# A minibinder interface on formiminotetrahydrofolate cyclodeaminase

The surface covered by the binder is mostly helical, with an aromatic patch, an exposed proline and charged residues around the rim. It belongs to formiminotetrahydrofolate cyclodeaminase from Thermodesulfobacteriota, and the sequence may represent a single domain. All structures and outcomes here are computed, and no affinity has been measured.

Target sequence: MTQELQRNIDAFLKVLDANDFTTGGGTASCIAGSMAAGMVGMVAQLSRGKKDLLPAKVYEEMADQAKILQKQLFDGGAEDTLAFKKVSDAFNLPKFTDDEKAARSHAIQQGLEEAARVPMRNAQYCLAVHRLCIKLAEKYNTNCASDLYSAKMLAQTGIHGCLANVEINLPSIKDKDLVSELSGQVEEIKGKLNL

Starting 89-residue binder: QLSGLTSDEKELQIPLIQLRMAMRQRAKELIRERRKENGDDDDGDSDINPDDVSQEEFASMSRNEKLLVLMAADDDEEDDEKELEELLQ

The two are predicted to dock like this:
Amino acid sequence: MTQELQRNIDAFLKVLDANDFTTGGGTASCIAGSMAAGMVGMVAQLSRGKKDLLPAKVYEEMADQAKILQKQLFDGGAEDTLAFKKVSDAFNLPKFTDDEKAARSHAIQQGLEEAARVPMRNAQYCLAVHRLCIKLAEKYNTNCASDLYSAKMLAQTGIHGCLANVEINLPSIKDKDLVSELSGQVEEIKGKLNL
Amino acid sequence: QLSGLTSDEKELQIPLIQLRMAMRQRAKELIRERRKENGDDDDGDSDINPDDVSQEEFASMSRNEKLLVLMAADDDEEDDEKELEELLQ
């Protein structure tokens, strides 16, 4: 088992443990998005070769995209946990001299910026999964209707949870240009979901 | 820091600064509450310094509590008050 795969499994298991206070909703949201990607990929594969549906290659391409997104989101859960660990590690840096205080403050800000950028990237992956669900819903194997519905709901859960984790970090970030950029992206994605 | 922002970007800053000021106050309350629960004899001293939170205290906090402490520990209330005053003029 690769070290990367073990990291991802450990992040998932921590989400399941009510006594573990170290993971956040961002990790859980990525796992929801990863499950959504797996399920929409399955529905796409089960739509191939069916009478009165699209050519099989169309569904194969959707399944391939879903497979990429599934891995990106599964990795994203662990990345979310690790990004915040960097912030926690920076808090514990030395603060005895003015040079140490400045280096610590810089490290904290770099960690907080990453802790916002990671969930923003993961929200975009969840949105891509949601778009696959909507596109597939136009013409698909209707024997999978409940599976496609579940995938769509999980993708929406992932989007909302990832955006909440972007927003919770924004007040702590001193770079005003970055805050404005991320805030605009959050509002753009929220607008798309009200459709 | 406010220079270079568009008019729309400046409007976004007002609620963020207000939230940051509220979060700073909440961070001081949180630290006071946790120390009181642990039997510390802090007689209501309003000189809570979030930067003096120990590694042990910090490690026992939830992610949201850690964010409160981090924000308050690396913050200058005067800068926020100045920025808010400038934006509201």

Each variant adds several swaps to the incumbent, the best design so far, and is compared with it. Swaps always refer to binder positions, and target residues are identified as such.

## Helix 3 and the interface loops

The first variant is D51Q/R63I. Loop residue D51 forms salt bridges with target K95 and R104, while R63, in helix 3, pairs with target D80 and lies against target F84. The predicted call is far worse, and the starting design stays. The variant cannot be placed reliably on the target. Both swaps remove a complementary charge, a plausible cause, although their effects cannot be separated.

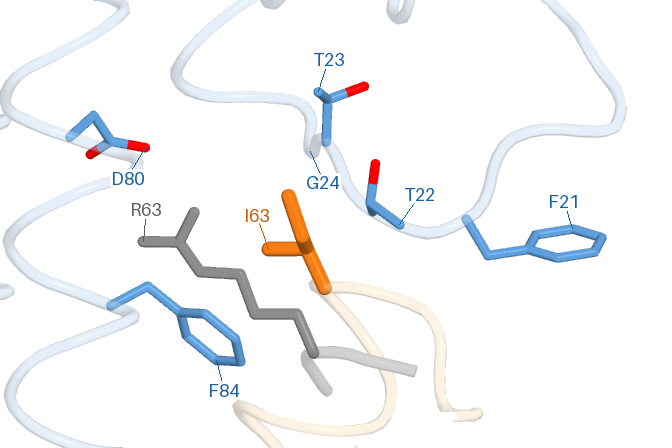
R63I beside target F21, D80 and F84, with the old side chain gray, the new one orange and target residues blue. The close-ups each come from a single predicted structure, whose polar contacts are dashed; the text goes by what most predictions agree on, which may be fewer bonds.

In L67Q/M71N/D74L, helix 3 residue L67 starts against target F84 and I168, its neighbor M71 against target S172, and loop residue D74 paired with target K174. In the model, the swaps appear to boost binding, and the variant becomes the incumbent. Q67 keeps the leucine's contacts and adds a hydrogen bond to target N169. N71 hydrogen-bonds to target S172 and the backbone of I168, while L74 trades the salt bridge for contact with target I108. Binder D52 also takes over the pairing with target K95. The amides probably help by satisfying polar groups that hydrophobic side chains leave unpaired.

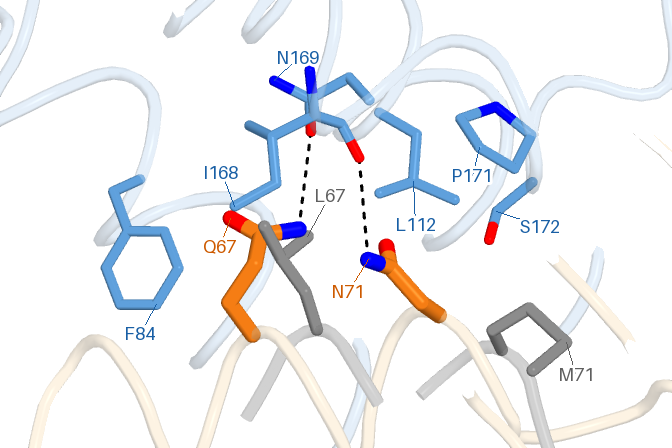
L67Q and M71N with target F84, I168, N169 and S172.

## Helices 1 and 3 across the binding face

L12K/L16F/A73K alters L12, which rests on target V179, S180 and S183; L16, on target L170 and P171; and A73, on target F91. Predicted binding falls far below the incumbent's, so the swaps are dropped. No dependable bound structure emerges. Lysines may be costly to bury at these nonpolar contacts, and phenylalanine may crowd its site.

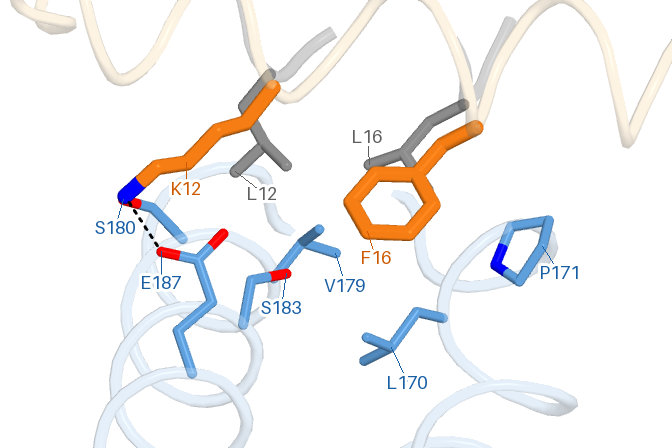
L16F and L12K near target L170, P171, V179, S180 and S183.

L16N/K66M/L74D changes the same leucine, together with K66, which lies along target F84, and L74, beside target I108. The computed call is worse, leaving the incumbent in place. M66 still meets target F84, and D74 recovers its salt bridge with target K174 and hydrogen-bonds to S105. N16, however, only grazes target P171, and binder L12 loses target S180 and S183. A looser helix 1 may outweigh the polar gains.

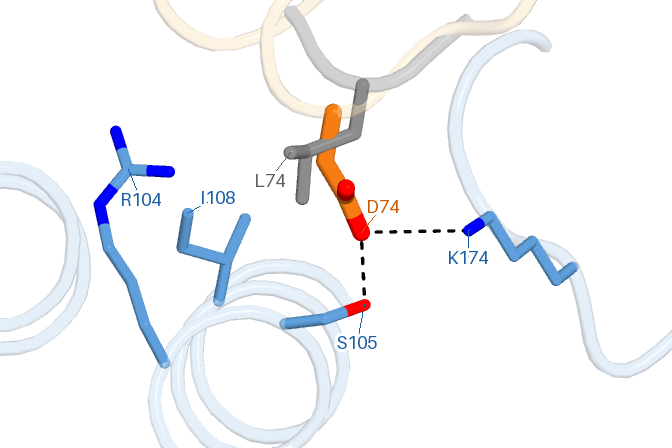
L74D among target R104, S105, I108 and K174.

In R20M/S62Q/R63Y, R20 of helix 1 initially hydrogen-bonds to the backbone of target P171, and loop residue S62 touches target F21. R63 spans target F21 to G24, as well as D80 and F84. The swaps appear to compromise modelled binding severely and are discarded. With no credible docking to inspect, the loss of both arginines' polar interactions is only a likely explanation.

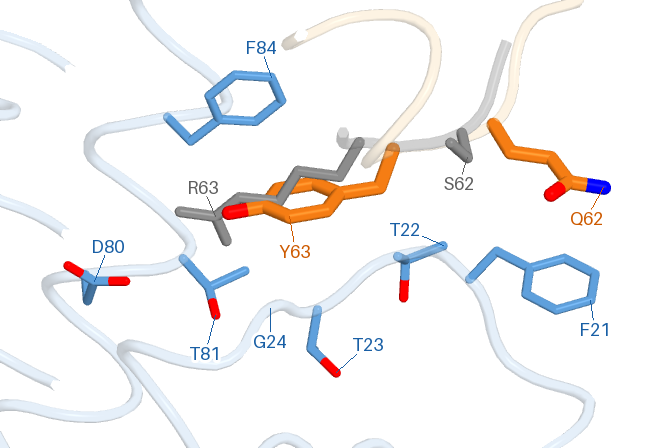
R63Y and S62Q beside target F21, T22, D80 and F84.

L16F/R20Q/Q55E revisits the leucine and arginine at target P171 and changes helix 2 residue Q55, which hydrogen-bonds to the backbone of target N92. Predicted binding trails that of the incumbent, which is retained. F16 keeps target P171 but loses L170, Q20 makes only glancing contact, and E55 stays beside target N92 without the hydrogen bond. Binder L12 and L19 also lose contacts. Glutamine may be too short to replace R20, and glutamate lacks the donor that a backbone carbonyl needs.

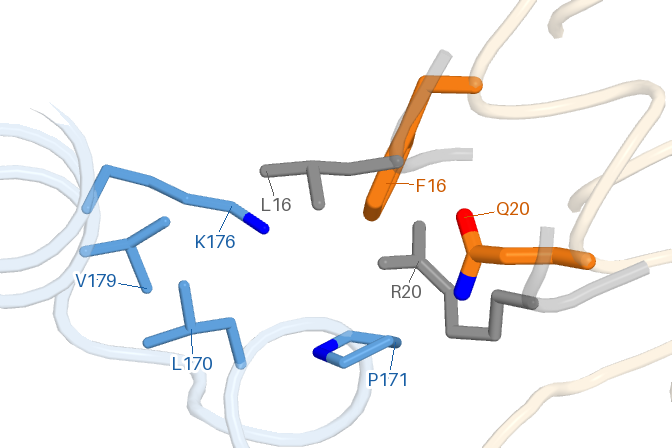
L16F and R20Q around target L170, P171 and K176.

## The loop contacts, the proline and the aromatic patch

D51E/S62F enlarges two loop residues. D51 pairs with target R104 and makes a backbone hydrogen bond to target K95, while S62 touches target F21. The predicted call is worse, and neither swap is kept. The new side chains preserve all these interactions, so the contacts do not explain the decline.

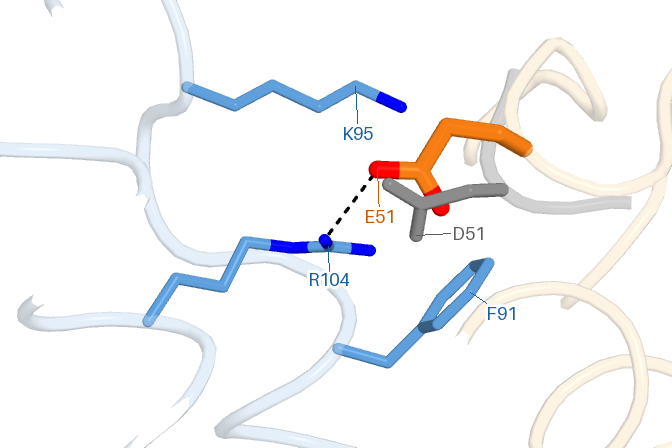
D51E with target F91, K95 and R104.

A22E/M23Y lies in helix 1, where A22 has no lasting target contact and M23 rests on target P171. The pair appears to boost computed binding and is carried forward. E22 remains free of the target, Y23 rests on the same proline, and binder L5 gains contact with target K176. Aromatic rings often stack well against proline, which may account for the gain, though the tyrosine is not tested alone.

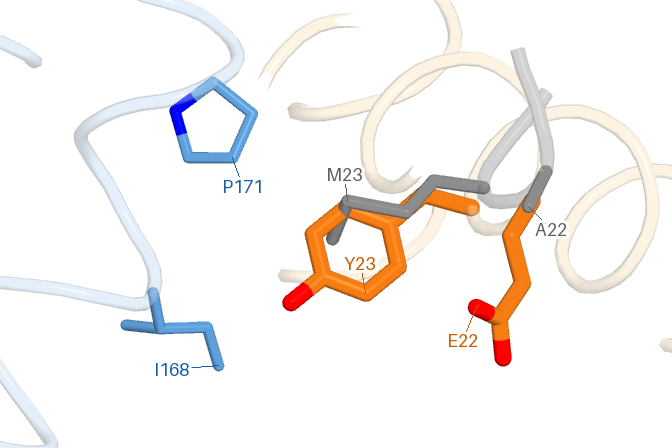
M23Y and A22E near target I168 and P171.

Y23F/F58M alters that tyrosine and F58, which sits in helix 2 against target S88 and F91. Binding is predicted to fall short of the incumbent's, so both residues stay. F23 touches target I168 as well as P171, but M58 makes no sustained contact. Binder V69 also loses target F91, and Q55 loses its hydrogen bond. Weaker coverage of the aromatic patch seems the likelier cause, although the missing hydroxyl could contribute.

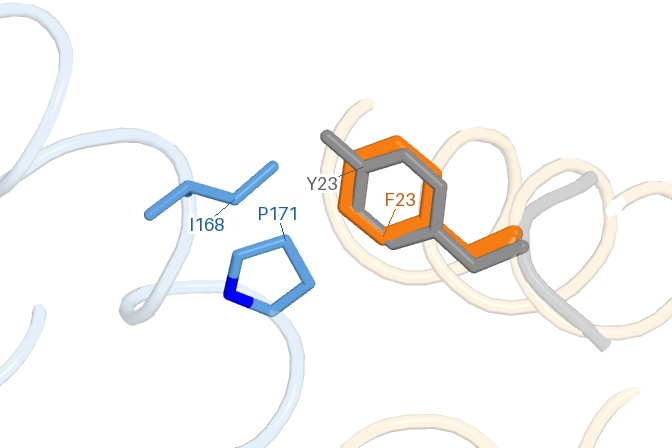
Y23F beside target I168 and P171.

In K10R/L70V/D75T, the main contact residue is L70, in helix 3 against target F84, V87 and F91. K10 does not engage the target, and D75 merely brushes target K174. The modelled call is better, giving a new incumbent. V70 keeps target V87 and F91 but releases F84, while R10 and T75 make no stable contacts. Binder N71 now fits against target S172, so the smaller valine may let helix 3 settle more closely.

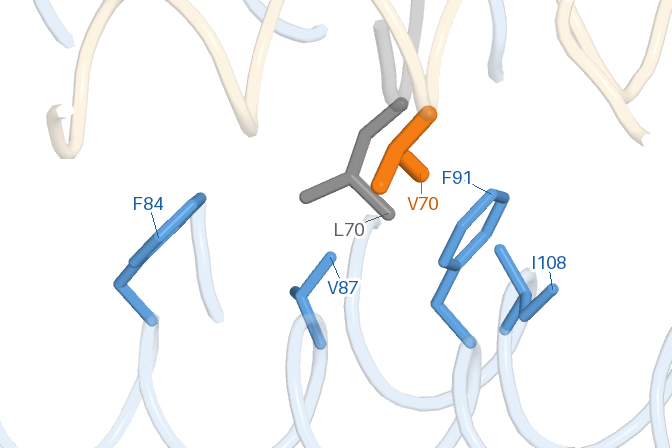
L70V with target F84, V87, F91 and I108.

## The charged rim and its neighbors

E9T/R63N replaces E9, which lies near the like-charged target D177, and R63, the partner of target D80. The swaps appear to compromise predicted binding and are set aside. T9 no longer engages the target. N63 keeps the backbone bond to target F21, still touches F84 and adds a hydrogen bond to the backbone of T22, but the salt bridge is gone. That loss probably outweighs any relief of repulsion.

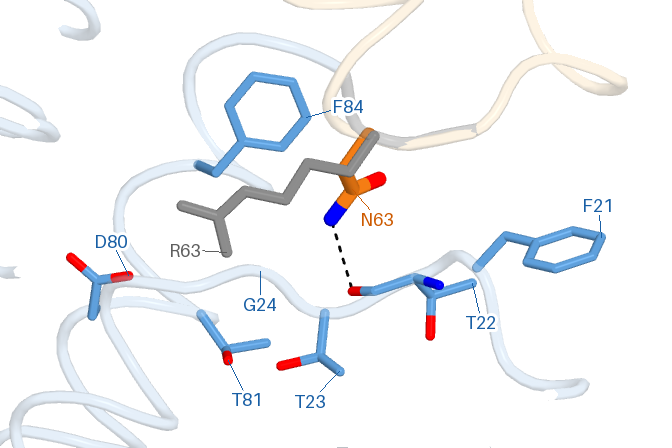
R63N among target F21, T22, D80 and F84.

S7P/L19Q changes two helix 1 residues: S7, with no regular target partner, and L19, against target P171. Computed binding surpasses the incumbent's, and both swaps are adopted. P7 stays clear of the target, Q19 keeps the proline contact, and binder Y23 gains a hydrogen bond to the backbone of target I168. A small adjustment of the helix may be responsible, but neither swap can be credited alone.

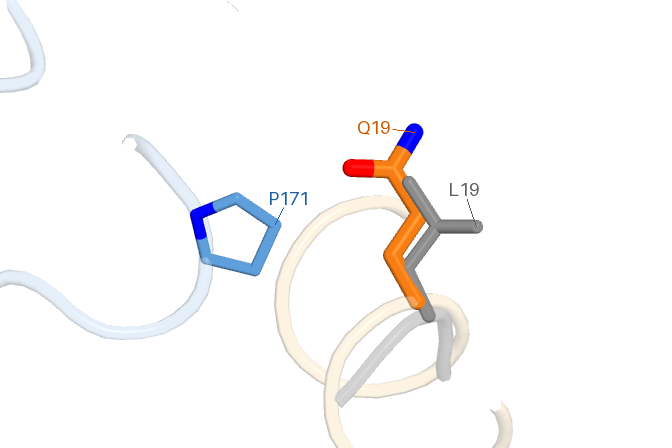
L19Q beside target P171.

D51M/V53E/N71T replaces D51, anchored at target K95 and R104; loop residue V53, which skims target F91; and N71, bonded to target I168 and S172. The predicted call is worse, and the incumbent stands. The binder shifts, with M51 moving onto target F84, S88 and F91. E53 makes no lasting contact, and T71 scarcely reaches target P171 and S172. Binder D52 and Y23 lose their polar links too. New contacts along helix 1 and at M51 apparently fail to repay the lost anchors.

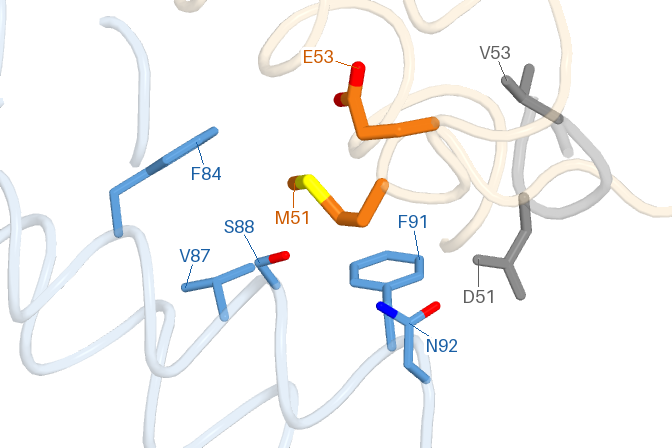
D51M and V53E near target F84, S88 and F91, with the old binder superimposed on the new pose.

In Q13E/P15R/D42P, only Q13 starts with a steady partner, target K176. P15, also in helix 1, and loop residue D42 have none. The swaps appear neutral for predicted binding and are not retained. E13 forms a salt bridge with target K176, R15 grazes target S183, and P42 stays out of contact. A salt bridge at the rim may gain little over the interactions with water that it replaces.

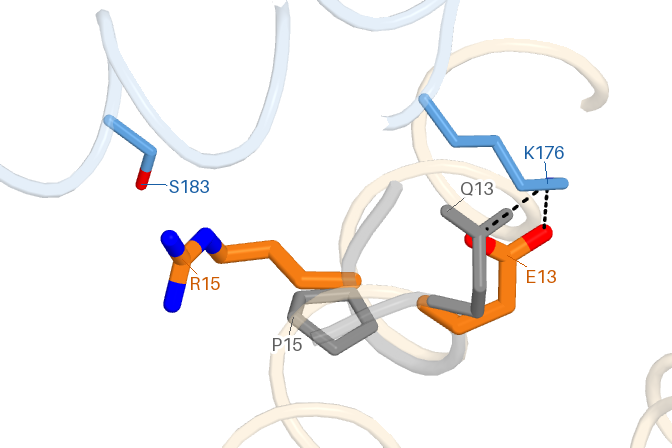
Q13E and P15R with target K176 and S183.

F58W/S62T/R63M changes F58, at target S88 and F91; S62, at target F21; and R63, paired with target D80. Modelled binding trails the incumbent's, and the variant is rejected. W58 keeps its contacts and hydrogen-bonds to target S88, while T62 still meets target F21. M63 touches target T22, T23 and F84 but loses the salt bridge and the backbone bond to F21. Binder Y23, Q55 and N71 each lose a hydrogen bond as well. Removal of the arginine is again a plausible cause.

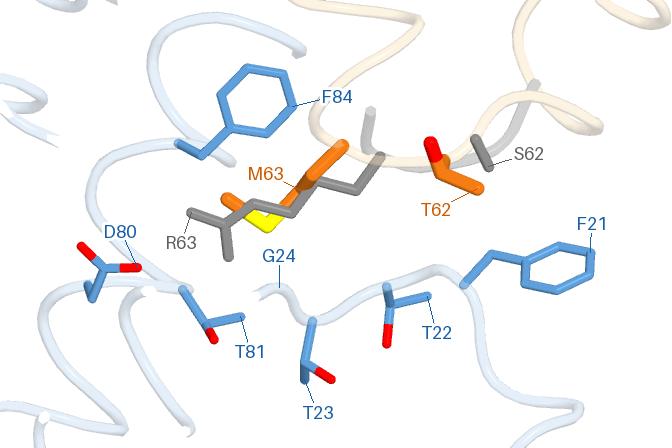
R63M and S62T beside target F21, T22, T23, D80 and F84.

## The interface as a whole

The best design carries S7P/K10R/L19Q/A22E/M23Y/L67Q/L70V/M71N/D74L/D75T. It is predicted to bind far better than the start, with a confidently modelled interface.

Final binder: QLSGLTPDERELQIPLIQQRMEYRQRAKELIRERRKENGDDDDGDSDINPDDVSQEEFASMSRNEKQLVVNAALTDEEDDEKELEELLQ

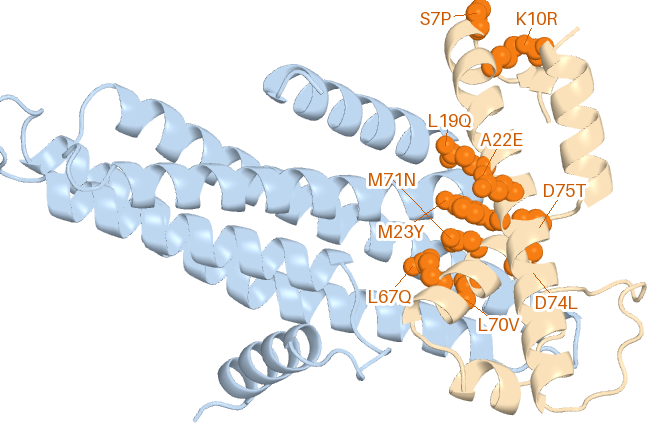
The final complex, with the target pale blue, the binder pale orange and side chains that differ from the start as orange spheres.

Because swaps come in groups, preferences at single positions remain inferences. The predictions favor arginine at binder position 63, facing target D80, since every variant replacing it fares worse. They also favor the acidic D51 and D52 opposite target R104 and K95. Target F91 suits nonpolar cover from binder F58, V69, V70 and A73.

Around target P171, the preferred binder residues are leucine at 16, arginine at 20 and tyrosine at 23. Amides at 67 and 71 supply hydrogen bonds to target N169, S172 and the backbone of I168.

The predictions discourage lysines at the nonpolar contacts of positions 12 and 73, replacement of L16 or F58, and trading polar anchors for hydrophobic contact. An extra salt bridge at the rim, to target K174 or K176, brings no predicted benefit in the combinations tried.